Mutating a minibinder against a YlxR domain-containing protein

The target is a YlxR domain-containing protein from Nocardioidaceae.

Target sequence: MTTPVRMCAGCRGRADKPTLVRLVWDGGSAVTIDEQQLLPGRGVYVHPACVERALKTRALARGLRRQLDAAAVRNVLASLSVG

Starting binder: SVEDDVAILLLMLYAAVIWAKRHVKGLARDLKGFYRRIRRAFKRGDTRRIKRYIRRIIRTVKRYLRRSKSKTDRKFYRAEIRALKRFLRELEQQ

Folding the sequences together gives this model.
């Protein structure tokens, strides 16, 4: 049994995939949190506590190949449903 | 800005809920409640209430940390507490 390993976009540390959260570009105007880590498309992995660092260092934008700023983050939040 | 800081905080909290659903379901429920409350306070511009909720999240996560024997979970709790304290400091300086 092997647990996949990914690099966190924020701290650059390697971590088991279940300990990271995947963010995915939906092909349109939004970034979606891929809760089950099954959505197709380009994604980046991040520890929850590393989200700020990844955004401020532009590592999220680089990994997603998209421009992301605070306004883009606010737009993502508007599309999320906590449920 | 305050708007930017809170937006980033909310994204971090949403990610923390997703993490908790996989590892500690009780925490996931607690964090979802705080996420919703902070989002509502943010829409009203109520920074004082946002700071109060951050302090409550810190206390809540500290409780989970004290009770946990999981190396992975303890690492998560400590990291979240540090991040939450940083957000609180930034908001208190504004």
């Amino acid at each position: 049994m092997t647990t996949p390993v990914r690099m966190c976009a924020g701290c650059r540390g390697r971590a088991d995939k279940p300990t990271l959260v995947r963010l995915v570009w939906d092909g349109g105007s939004a970034v979606t949190i891929d809760e089950q880590q099954l959505l197709p498309g380009r994604g980046v992995y991040v520890h929850p506590a590393c989200v700020e660092r990844a955004l401020k260092t532009r590592a999220l934008a680089r990994g997603l190949r998209r421009q992301l700023d605070a306004a883009a983050v606010r737009n993502v939040l508007a599309s999320l449903s906590v449920g | 800005s305050v708007e930017d800081d809170v937006a980033i905080l909310l994204l971090m909290l949403y990610a923390a809920v997703i993490w908790a659903k996989r590892h500690v379901k009780g925490l996931a429920r607690d964090l979802k409640g705080f996420y919703r409350r902070i989002r509502r306070a943010f829409k009203r511009g109520d920074t004082r209430r946002i700071k109060r909720y951050i302090r409550r999240i810190i206390r809540t996560v500290k409780r989970y940390l004290r009770r946990s024997k999981s190396k992975t979970d303890r690492k998560f709790y400590r990291a979240e507490i540090r991040a939450l304290k940083r957000f609180l400091r930034e908001l208190e300086q504004q």

Every structure and binding outcome here is a computed prediction, with no experimental measurement behind it.

What happens when the starting binder, our first reference, takes E80R and F87Y in helix 4? The mutant is far inferior by the score. Glu80 had hydrogen-bonded to the backbone of target Ala49, and Phe87 lay against target Glu52. The mutant cannot be placed reliably on the target, so neither mutation can be singled out.

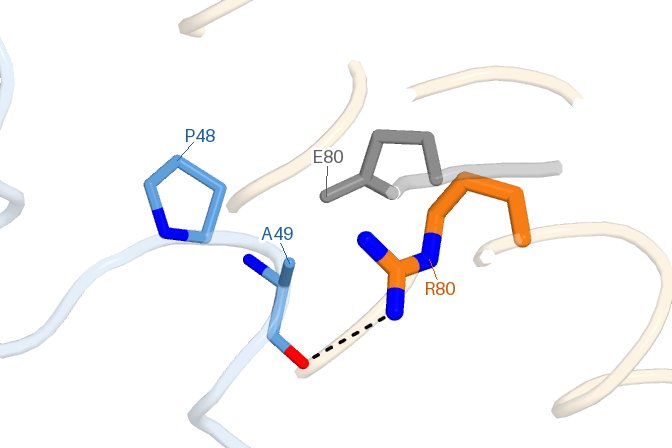
E80R by target Pro48 and Ala49, with the old side chain gray, the new one orange and target residues blue. Here and below, any dashes link polar atoms that lie close in one sampled model; the text counts only contacts that most of the models share.

How do A7G and M12L fare in helix 1? They are predicted to impair binding severely. Leu12 gives up methionine's packing against target Ala49, while Gly7 only grazes target Val73. Binder Asp4, Leu11 and Tyr14 also lose contacts, suggesting that the helix sits differently, perhaps loosened by glycine.

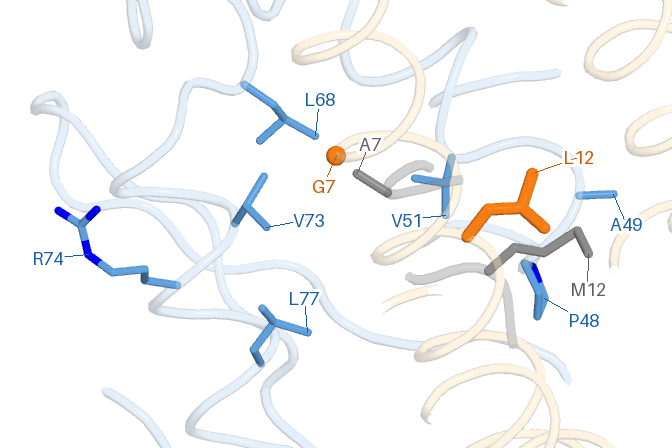
M12L and A7G among target Pro48, Ala49, Val51 and Val73.

What does H23F do, further along helix 1? It is predicted to improve binding, and the mutant becomes the reference. Histidine hardly reached target Pro18 and Thr19, whereas phenylalanine rests against both. Its nonpolar face probably suits the proline ring and the threonine methyl group.

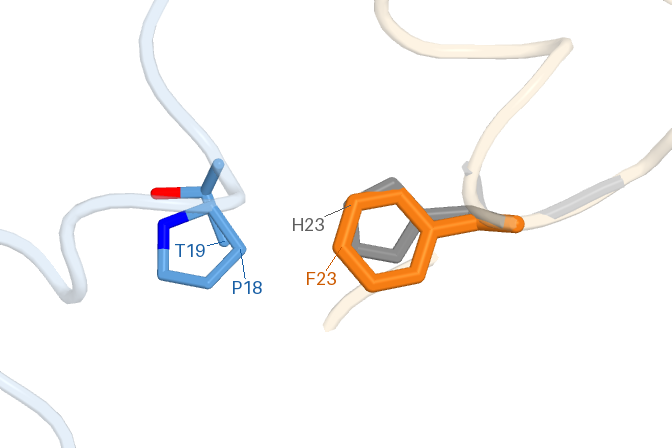
H23F beside target Pro18 and Thr19.

And if I8E in helix 1 comes with R39F in helix 2? The pair is computed to be highly unfavorable. Ile8 packed against target Glu52 and Leu55, but Glu8 brings a negative charge up to that glutamate. Phe39 forfeits arginine's hydrogen bonds to the target backbone at Leu77 and Leu80. Either change could be costly.

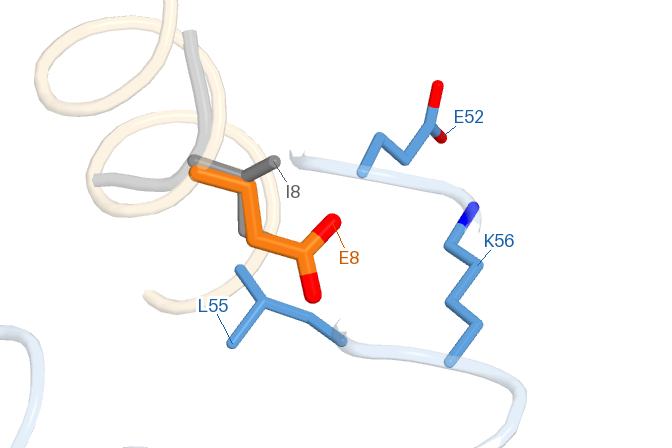
I8E near target Glu52, Leu55 and Lys56.

What about two tyrosines in helix 1, L11Y and R22Y? By the score, this mutant is greatly inferior. Tyr11 trades target Val73 and Leu77 for Leu23, Leu55 and Leu80, and hydrogen-bonds to the target's Val31 backbone. Tyr22 loses arginine's bonds to the target backbone at Pro18, Leu20 and Glu35. That loss, or crowding by Tyr11, may outweigh the new contacts.

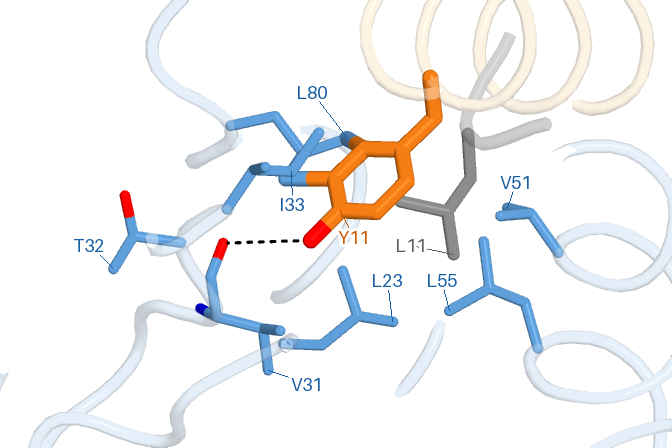
L11Y amid target Leu23, Val31, Ile33, Val51, Leu55 and Leu80.

Does K21R in helix 1 make a difference? It is computed to be neutral, and the reference stays. Arginine forms the same salt bridge to target Glu35 that lysine did.

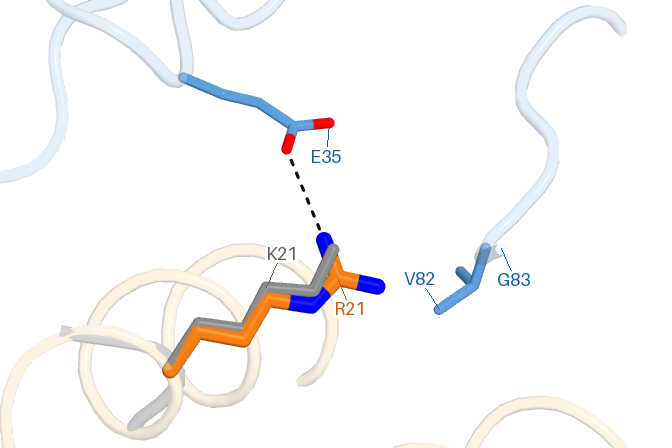
K21R with target Glu35, Val82 and Gly83.

What follows from D4S, near the start of helix 1? Predicted binding hardly moves, so Asp4 is retained. Serine loses the salt bridge to target Arg74 and most of the contact with target Ala70, which suggests that these interactions contribute little.

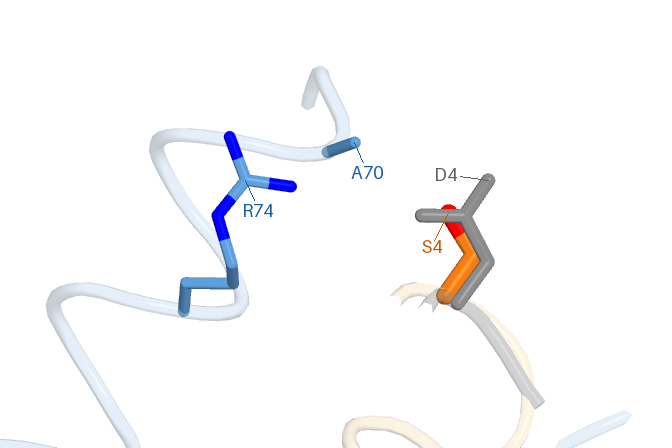
D4S next to target Ala70 and Arg74.

How does the combination of L11I and K21H compare? It is about level by the score and is not adopted. Ile11 keeps target Val51 and Leu77 while exchanging Ile33 and Val73 for Val76, so its surroundings remain hydrophobic. His21 drops the salt bridge to target Glu35, apparently a dispensable one.

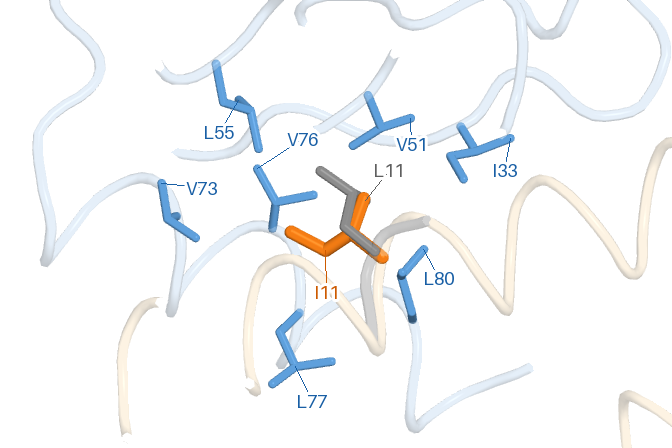
L11I among target Ile33, Val51, Val73, Val76 and Leu77.

What comes of A7L in helix 1 with E90Q in helix 4? They are computed to be favorable, and both enter the reference. Leu7 packs against target Arg74 and Leu77, which alanine only brushed. Gln90 replaces a like-charge encounter with target Glu52 by a hydrogen bond. Better packing and relief of repulsion are both plausible causes.

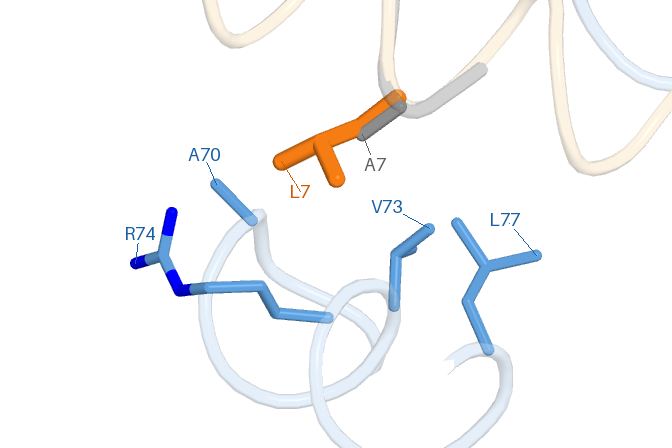
A7L facing target Ala70, Val73, Arg74 and Leu77.

Where do I18L in helix 1 and Y35F in helix 2 leave us? Predicted binding is essentially unchanged, and neither is kept. Leu18 loses isoleucine's contacts with target Val21 and Ile33. Phe35 settles against target Leu77 and Val82, where tyrosine merely skimmed Leu77. A loss and a gain may cancel.

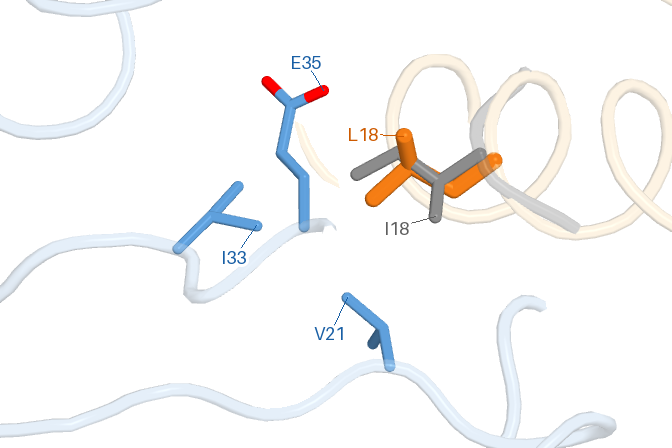
I18L alongside target Val21, Ile33 and Glu35.

What is the effect of W19N in helix 1? It is predicted to impair binding sharply. Trp19 lay against target Thr19; asparagine hydrogen-bonds to that residue's backbone and touches target Pro48. However, binder Phe23 comes away from target Pro18 and Thr19, and binder Phe76 from target Pro48. The large ring seems to support its neighbours' packing.

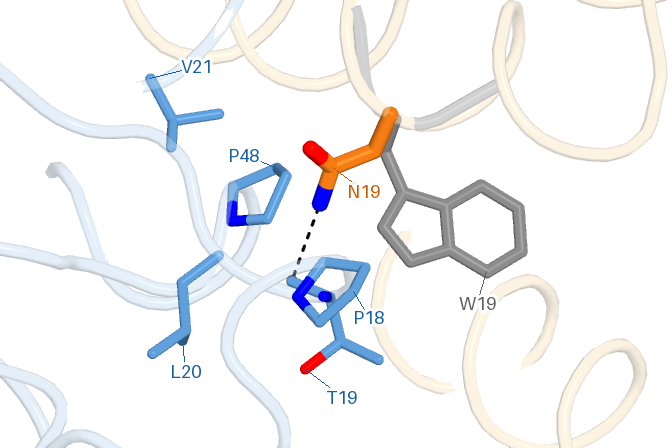
W19N with target Pro18, Thr19, Val21 and Pro48.

How does the binder respond to F23L with A83R in helix 4? The result is far inferior by the score. Phe23 covered target Pro18 and Thr19, and Ala83 sat against target Ala49. No dependable arrangement emerges for the mutant. Arginine may be too large for alanine's place, though the missing ring could also matter.

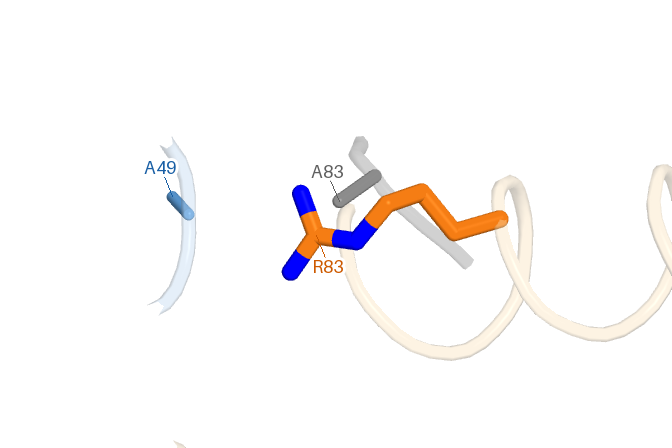
A83R opposite target Ala49.

What should we expect of L7E and Q90N? They are computed to be neutral together, leaving the reference in place. Glu7 preserves the packing against target Arg74 and Leu77 and adds a salt bridge to that arginine. The shorter Asn90 loses the hydrogen bond to target Glu52, possibly offsetting the gain.

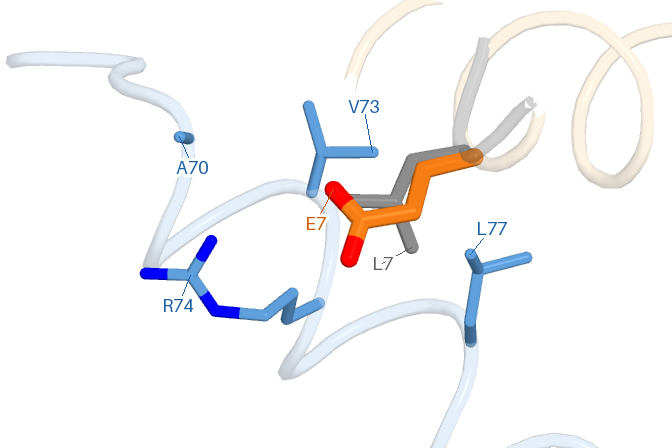
L7E near target Val73, Arg74 and Leu77.

What if Y35F is paired with A15L in the middle of helix 1? This mutant is superior by the score and becomes the reference. Leu15 keeps alanine's contacts with target Val21 and Pro48 and also reaches Ile33 and Val51. Phe35 packs against target Leu77 as binder Leu7 and Leu11 leave it. Leucine probably fills spare hydrophobic space, although its contribution is not isolated.

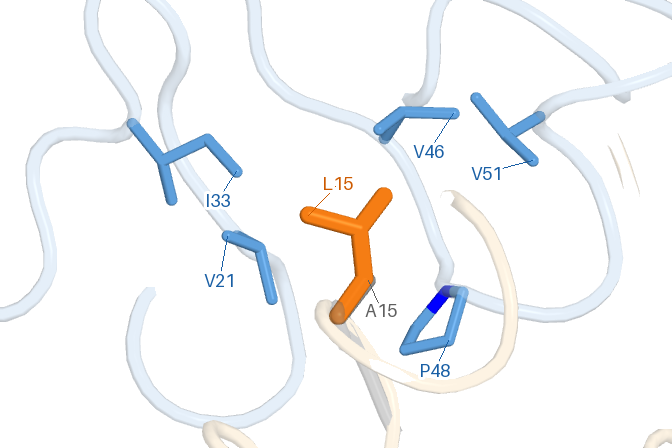
A15L surrounded by target Val21, Ile33, Val46, Pro48 and Val51.

How does F35Y fare alongside T47K in helix 3? The pair is computed to be unfavorable. Tyr35 only grazes target Leu77, where phenylalanine packed, though binder Leu11 regains that contact. Position 47 makes no lasting target contact either way. The hydroxyl may suit this nonpolar patch poorly, but Lys47 could affect the binder's fold.

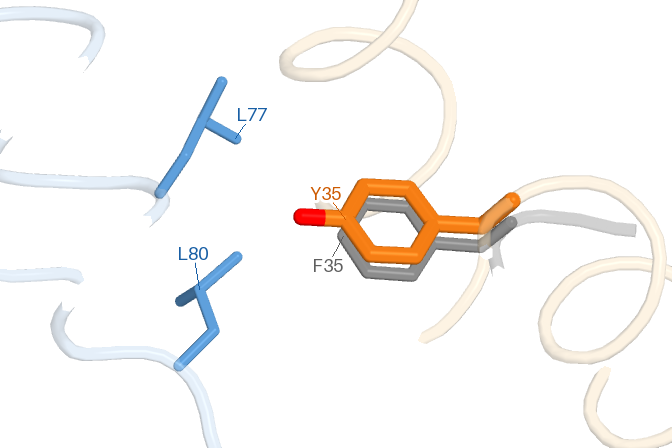
F35Y by target Leu77 and Leu80.

Do I8T and, in helix 4, D73N shift anything? The mutant roughly ties with the reference by the score and is set aside. Thr8 loses target Leu55 but still meets target Glu52, without the like charge that glutamate brought. Neither Asp73 nor Asn73 engages the target steadily.

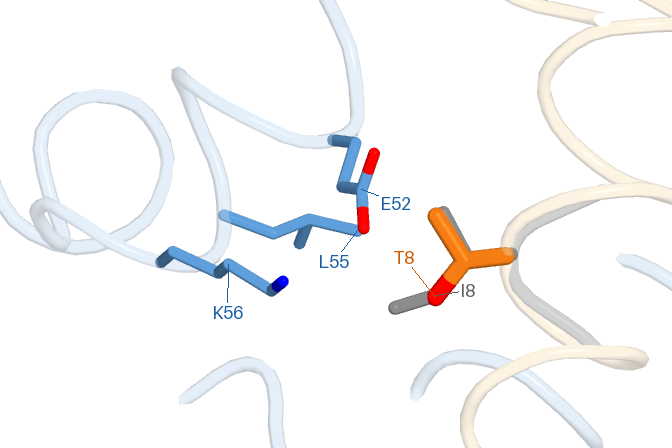
I8T beside target Glu52, Leu55 and Lys56.

What happens when L7A and F23H restore two starting residues? They are predicted to impair binding greatly. Ala7 still meets target Arg74, but His23 exchanges packing against target Pro18 and Thr19 for a hydrogen bond to the proline's backbone. Since H23F was favorable alone, its reversal probably explains at least part of the loss.

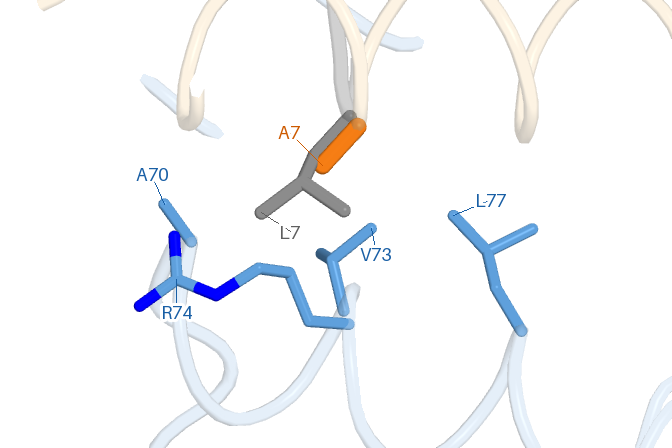
L7A with target Ala70, Val73, Arg74 and Leu77.

And K21E together with F23W? Predicted binding stays about the same, and so does the reference. Glu21 turns the salt bridge with target Glu35 into a like-charge pairing. Trp23 loses target Thr19 but packs against target Pro18 and hydrogen-bonds to its backbone. Tryptophan may compensate, or the charge at position 21 may matter little.

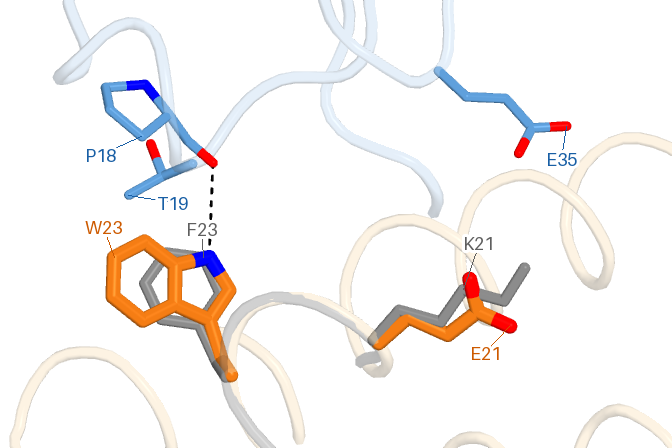
F23W and K21E near target Pro18, Thr19 and Glu35.

The best design overall carries A7L, A15L, H23F, Y35F and E90Q. It is far superior to the start by the score, and its interface is predicted with confidence.

Final binder: SVEDDVLILLLMLYLAVIWAKRFVKGLARDLKGFFRRIRRAFKRGDTRRIKRYIRRIIRTVKRYLRRSKSKTDRKFYRAEIRALKRFLRQLEQQ

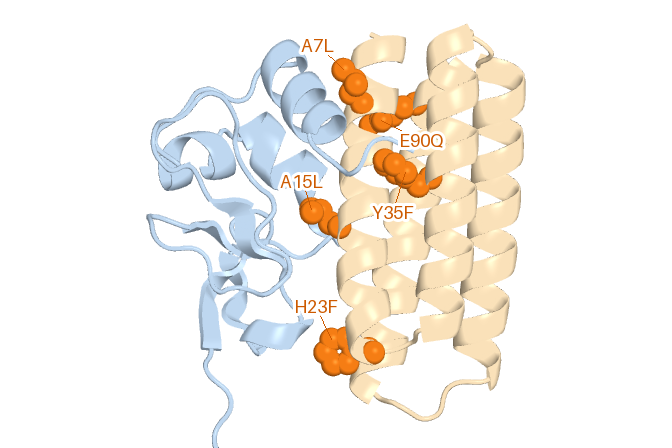
The final complex, with the target pale blue, the binder pale orange and side chains that differ from the start as orange spheres.

What, then, does this target want? The predictions favor a hydrophobic face on helix 1, with Ile8 against target Leu55, an aliphatic residue at 11, and Leu15 reaching target Val21, Ile33, Pro48 and Val51. Around target Pro18 and Thr19, they favor Trp19, a large aromatic ring at 23 and the backbone hydrogen bonds made by Arg22. Support comes from Phe35 against target Leu77, Glu80 and a small Ala83 at target Ala49, and a neutral amide at 90 near target Glu52. Apart from Trp19 and Phe23, these preferences rest on paired mutations.

The salt bridges from binder positions 4 and 21 appear optional. The predictions argue against shrinking Trp19 or returning histidine to 23 and, less certainly, against glycine at 7, an acid at 8, tyrosine at 11 or 22, and arginine facing target Ala49.